Biochemist: The target is a DnaJ domain-containing protein from Chloroflexota.

Target sequence: MQTYNAVLLPYYRILDVDITANFDDIKKKYRELARLYHPDLNKSRHATELMQSINEAYRKIAAHFGG

Starting binder: SEEKEEKIDAINREYNKKIGAVIKAFDEFEEEYEKDVKENGADPEEKKEYEEEEDKADQELNRLFKEQKAKLAEVEAQ

All structures and binding outcomes here are computed predictions, not measurements.

How does the binder edit K17R fare against the starting design?

Structural biologist: About equally in the prediction, so the start remains the parent. Lysine grazes target H38 and P39, while the similarly charged arginine only brushes P39.

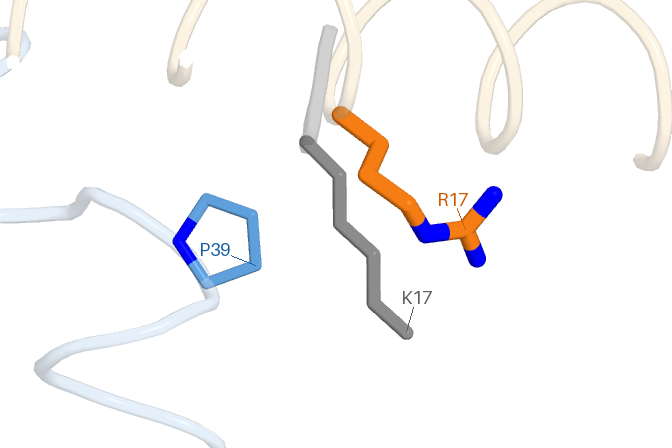
K17R near target P39, with the old side chain gray, the new one orange and target residues blue. These views use one predicted model apiece and draw its polar contacts as dashes; the description keeps to bonds found in a majority of the models.

Biochemist: Do D9N and I23L together tighten or loosen the modelled complex?

Structural biologist: Neither, so the parent stays. N9 loses the salt bridge to target R45, while leucine rests against target Y30 and R31 as isoleucine does.

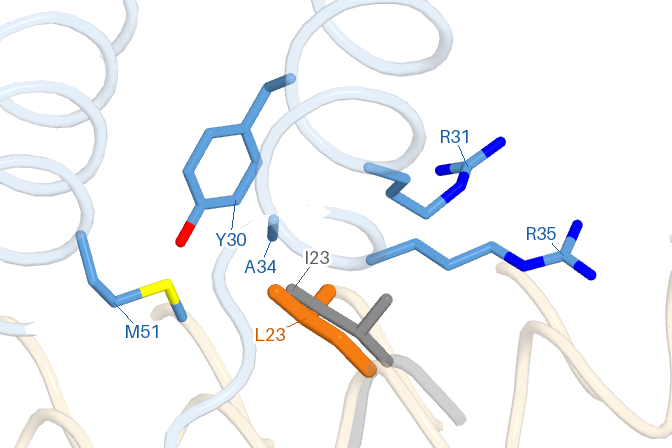
I23L among target Y30, R31, A34, R35 and M51.

Biochemist: Is A21D beneficial, detrimental or neutral?

Structural biologist: Predicted beneficial, and it becomes the parent. Alanine hardly reaches target H38, whereas aspartate hydrogen-bonds to it. Binder K17 also gains a salt bridge to target D40. These gains apparently outweigh placing D21 near that same negative charge.

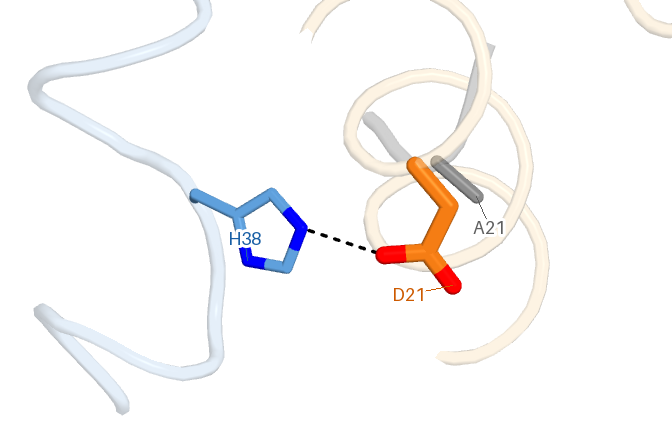
A21D beside target H38.

Biochemist: Are E34G and E54Y predicted to strengthen or weaken binding?

Structural biologist: To weaken it greatly, so both are dropped. Binder E34 has no steady contact, but E54 pairs with target K27 and R31. The variant has no reliable placement; losing that charge or loosening the helix with glycine could be responsible.

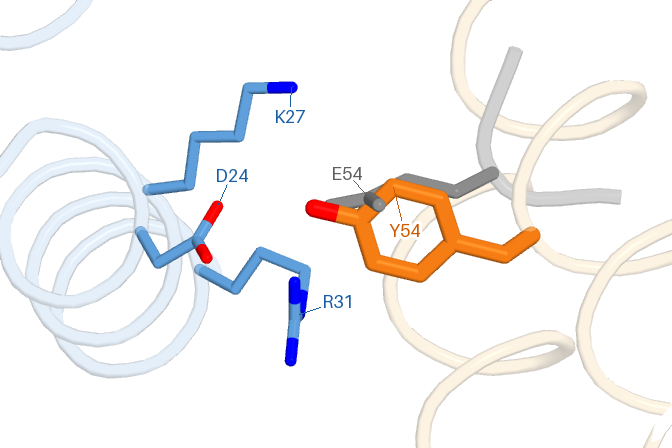
E54Y near target D24, K27 and R31.

Biochemist: How do R13K and E54R compare with the parent?

Structural biologist: They fare worse in the model and are discarded. Binder R13 only skims target T48, while E54R reverses a charge facing target K27 and R31. Repulsion is plausible, though the variant's position is uncertain.

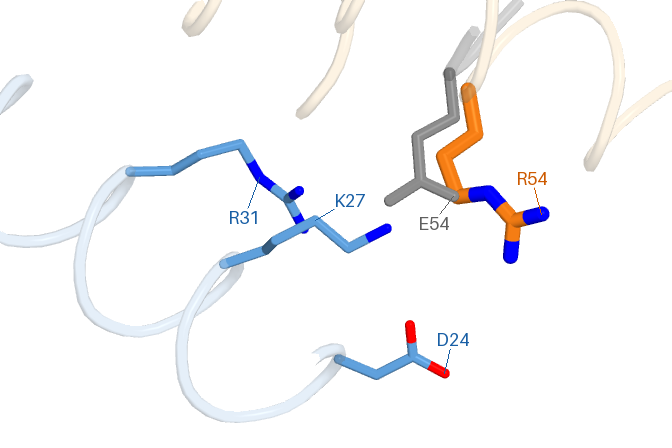
E54R near target D24, K27 and R31.

Biochemist: Does D9L tighten or loosen the modelled complex?

Structural biologist: It tightens it and is kept. Leucine trades the salt bridge with target R45 for packing against R45 and T48, whose carbon-rich portions may suit a nonpolar neighbour. Binder R13 also gains packing against T48 and a hydrogen bond to the target's K43 backbone.

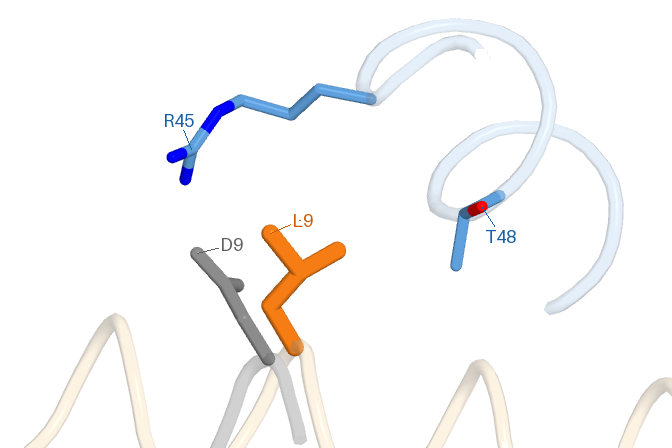
D9L beside target R45 and T48.

Biochemist: Which label fits L9D with I19Q: beneficial, detrimental or neutral?

Structural biologist: Strongly detrimental in the prediction, with no dependable docking; the parent stays. L9D removes the leucine lying against target R45 and T48, and I19Q puts a polar group near target Y30 and N55. Earlier designs dock with D9, so I19Q probably contributes.

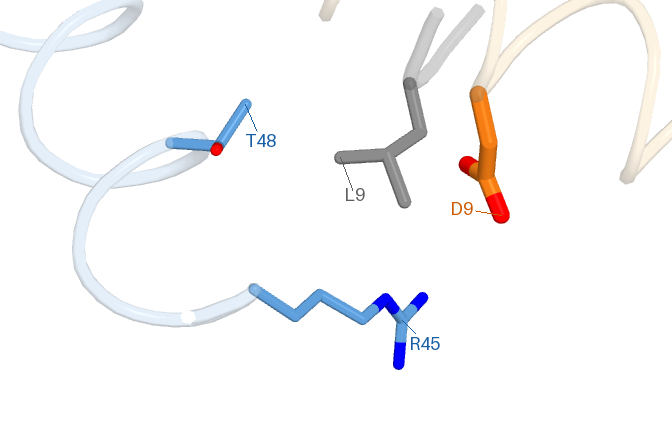
L9D beside target R45 and T48.

Biochemist: Are I23N and E54P expected to strengthen or weaken binding?

Structural biologist: To weaken it greatly, so neither is kept. In the parent, I23 leans on target R31, and E54 pairs with K27 and R31. The variant cannot be placed confidently; lost packing, lost charge and proline's disruption of the second helix are all candidates.

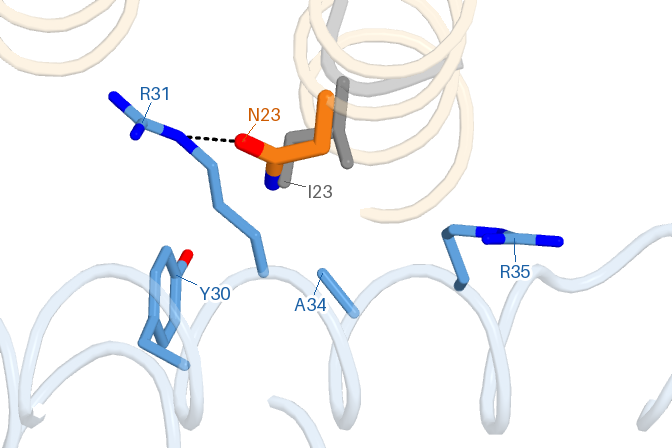
I23N among target Y30, R31, A34 and R35.

Biochemist: How does the trial of N16D with Q68R fare?

Structural biologist: Far worse in the model; the parent stands. Binder N16 sits against target P39 and M51, and both N16 and Q68 hydrogen-bond to target Q52. Charges may suit this patch poorly, though no trustworthy arrangement emerges to show it.

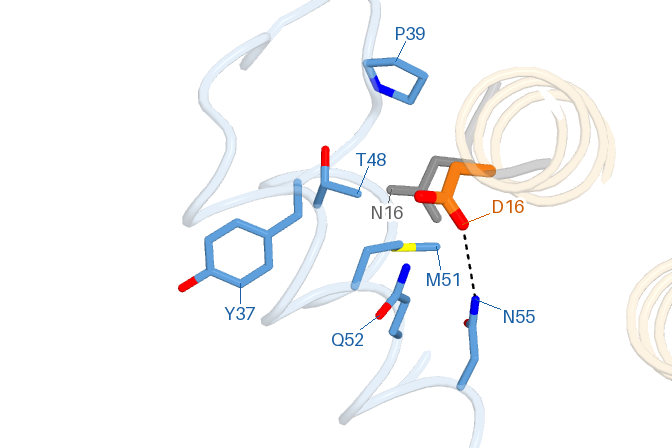
N16D near target P39, M51, Q52 and their neighbours.

Biochemist: Do E6N and G20S tighten or loosen the computed complex?

Structural biologist: They loosen it greatly and are dropped. N6 loses the salt bridge to target R45. Serine presses against target H38, which glycine only grazes, and binder D21 loses its hydrogen bond there. Crowding is possible, but neither edit is isolated.

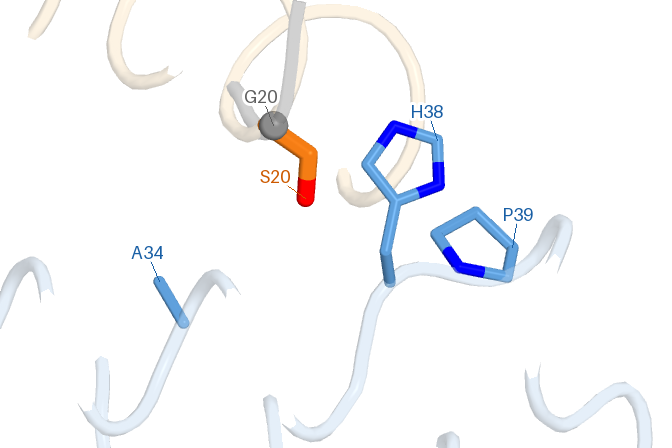
G20S beside target A34, H38 and P39.

Biochemist: Would you label F65M beneficial, detrimental or neutral?

Structural biologist: Predicted strongly detrimental, so F65 stays. Both side chains touch target Y30, N55, Y58 and R59, though binder N16 loses its packing with target P39. The contacts explain little; a rigid aromatic ring may fill this site better than flexible methionine.

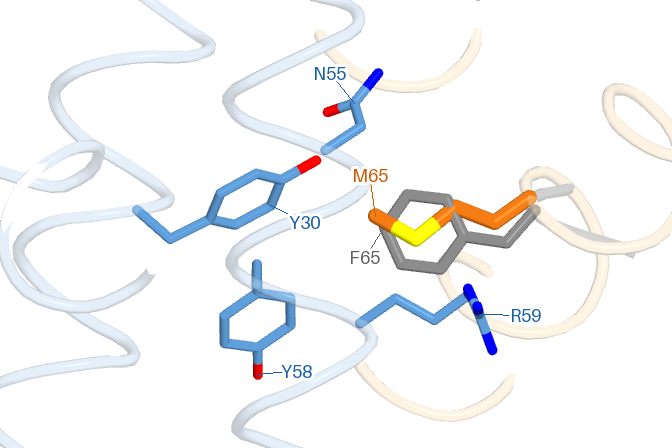
F65M among target Y30, N55, Y58 and R59.

Biochemist: Are K17R and A57F predicted to strengthen or weaken binding?

Structural biologist: To strengthen it, and both join the parent. Arginine keeps lysine's packing against target H38 and P39, while F57 reaches target R31, where alanine has no steady contact. Binder I23 and K24 gain contact with target R35, and binder L61 with target Y30, although binder E54 loses its R31 salt bridge. K17R's neutrality on an earlier parent suggests, without proving, that the ring matters more.

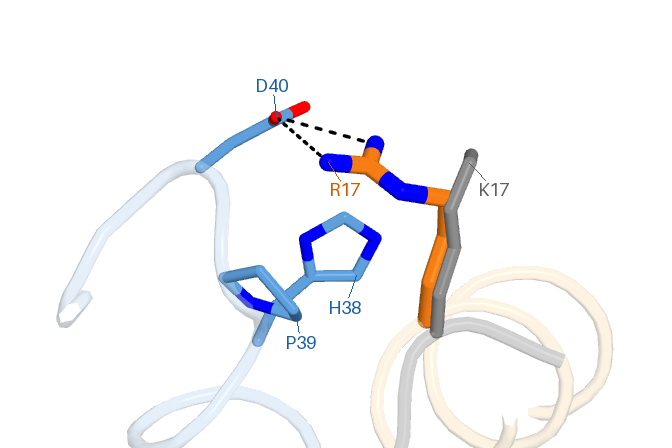
K17R beside target H38, P39 and D40.

Biochemist: How do I19F and F65V fare against that parent?

Structural biologist: Far worse in the prediction, with no convincing fit, so both are rejected. Valine may underfill F65's site among target Y30, N55, Y58 and R59. F19 may crowd target Y30, A34 and N55, which isoleucine only brushes.

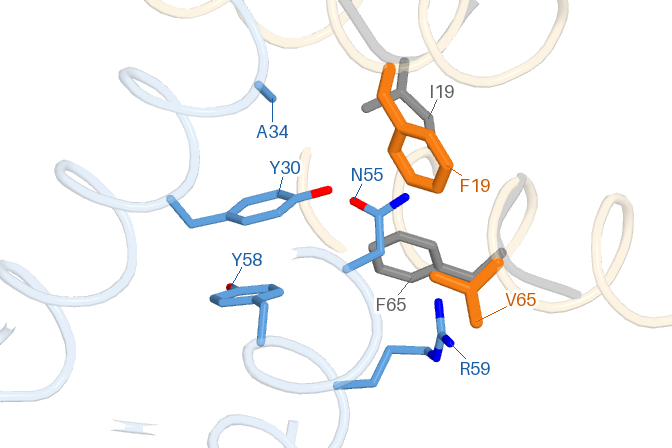
F65V and I19F laid onto the parent's pose, near target Y30, A34, N55, Y58 and R59.

Biochemist: In the model, does D27L tighten or loosen the complex?

Structural biologist: It loosens it, so D27 stays. Leucine touches target R31 and R35 but cannot replace aspartate's salt bridges to both, suggesting that charge matters here. Binder E6 and L9 also lose their hold on target R45, despite gains elsewhere for binder I23 and E54.

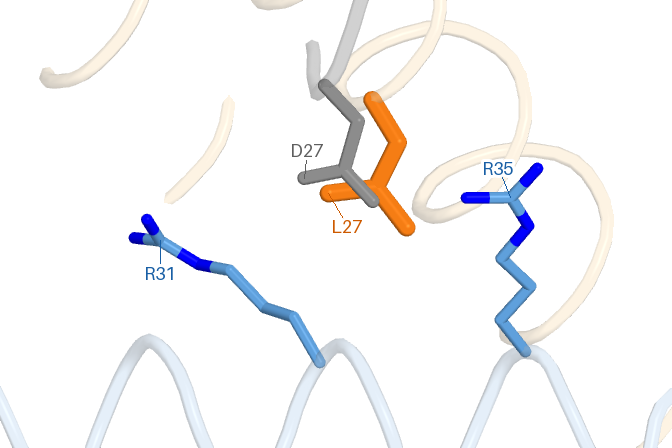
D27L beside target R31 and R35.

Biochemist: Is F65S beneficial, detrimental or neutral?

Structural biologist: Strongly detrimental in the prediction, and discarded. No clear binding mode emerges. Small, polar serine presumably cannot cover target Y30, N55, Y58 and R59 as the ring does.

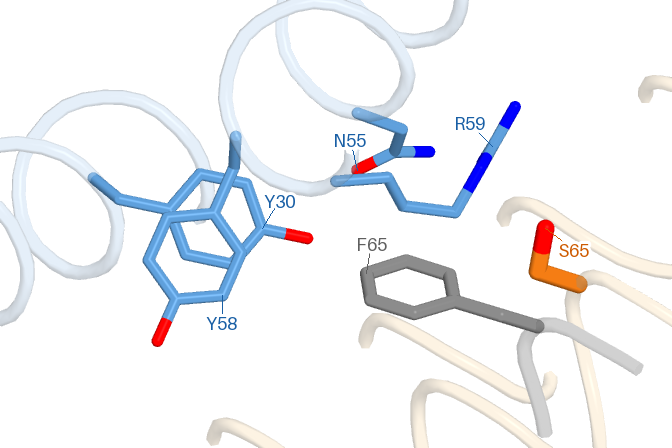
F65S among target Y30, N55, Y58 and R59.

Biochemist: Do F57G and N62H strengthen or weaken predicted binding?

Structural biologist: They weaken it, so the parent stays. Glycine gives up the ring's contact with target R31 and may destabilize the helix. Histidine settles against target Y58, whereas asparagine skims target G67. Binder D21 also loses its hydrogen bond to target H38, so the cause is hard to assign.

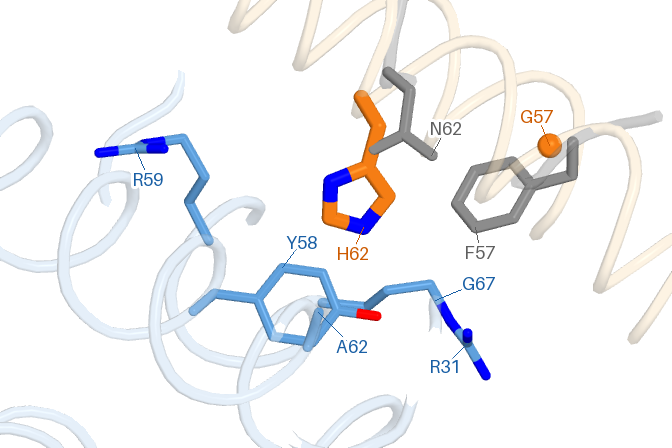
N62H and F57G near target R31, Y58, R59, A62 and G67.

Biochemist: How do I23A and K69D fare?

Structural biologist: Better in the model, and both are kept. Alanine retains contact with target R31 but loses R35, while binder I19 now rests against target Y30. Where K69 has no steady partner, D69 forms a salt bridge with target R59. That pairing is a plausible cause, though the edits are not tested separately.

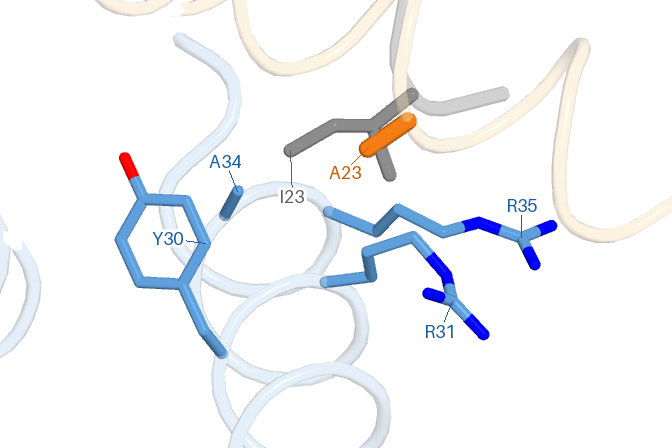
I23A among target Y30, R31, A34 and R35.

Biochemist: Which design is best overall?

Structural biologist: The one carrying D9L, K17R, A21D, I23A, A57F and K69D, predicted to bind far better than the start.

Its sequence: SEEKEEKILAINREYNRKIGDVAKAFDEFEEEYEKDVKENGADPEEKKEYEEEEDKFDQELNRLFKEQDAKLAEVEAQ

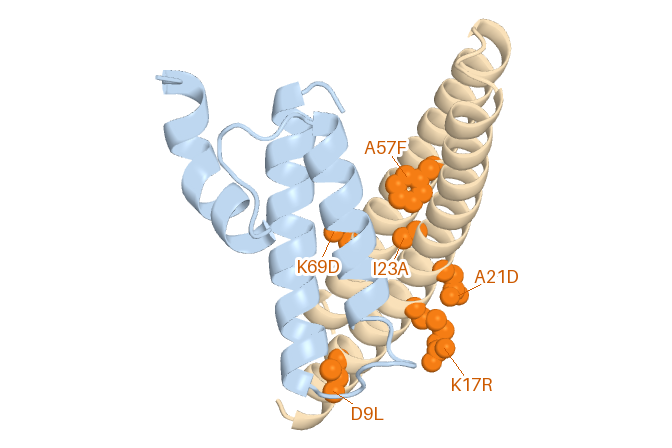
The final complex, with the target pale blue, the binder pale orange and side chains that differ from the start as orange spheres.

Biochemist: What does this target want from a binder?

Structural biologist: The predictions favor acids facing its basic residues: binder D27 at target R31 and R35, E30 at R31, E34 at K28, E54 and D58 at K27, and D69 at R59. They also favor nonpolar packing, above all binder F65 against target N55, Y58 and R59, along with L9 against R45 and T48, and probably F57 against R31. Hydrogen bonds complete the interface, from binder D21 to target H38 and from the binder's neutral amides N16 and Q68 to target Q52.

They disfavor replacing the binder's F65 ring or D27 charge. Paired edits also caution, less directly, against losing the acid at binder position 54, charging 16 and 68, making 19 polar, enlarging G20, or adding glycine or proline to the helices.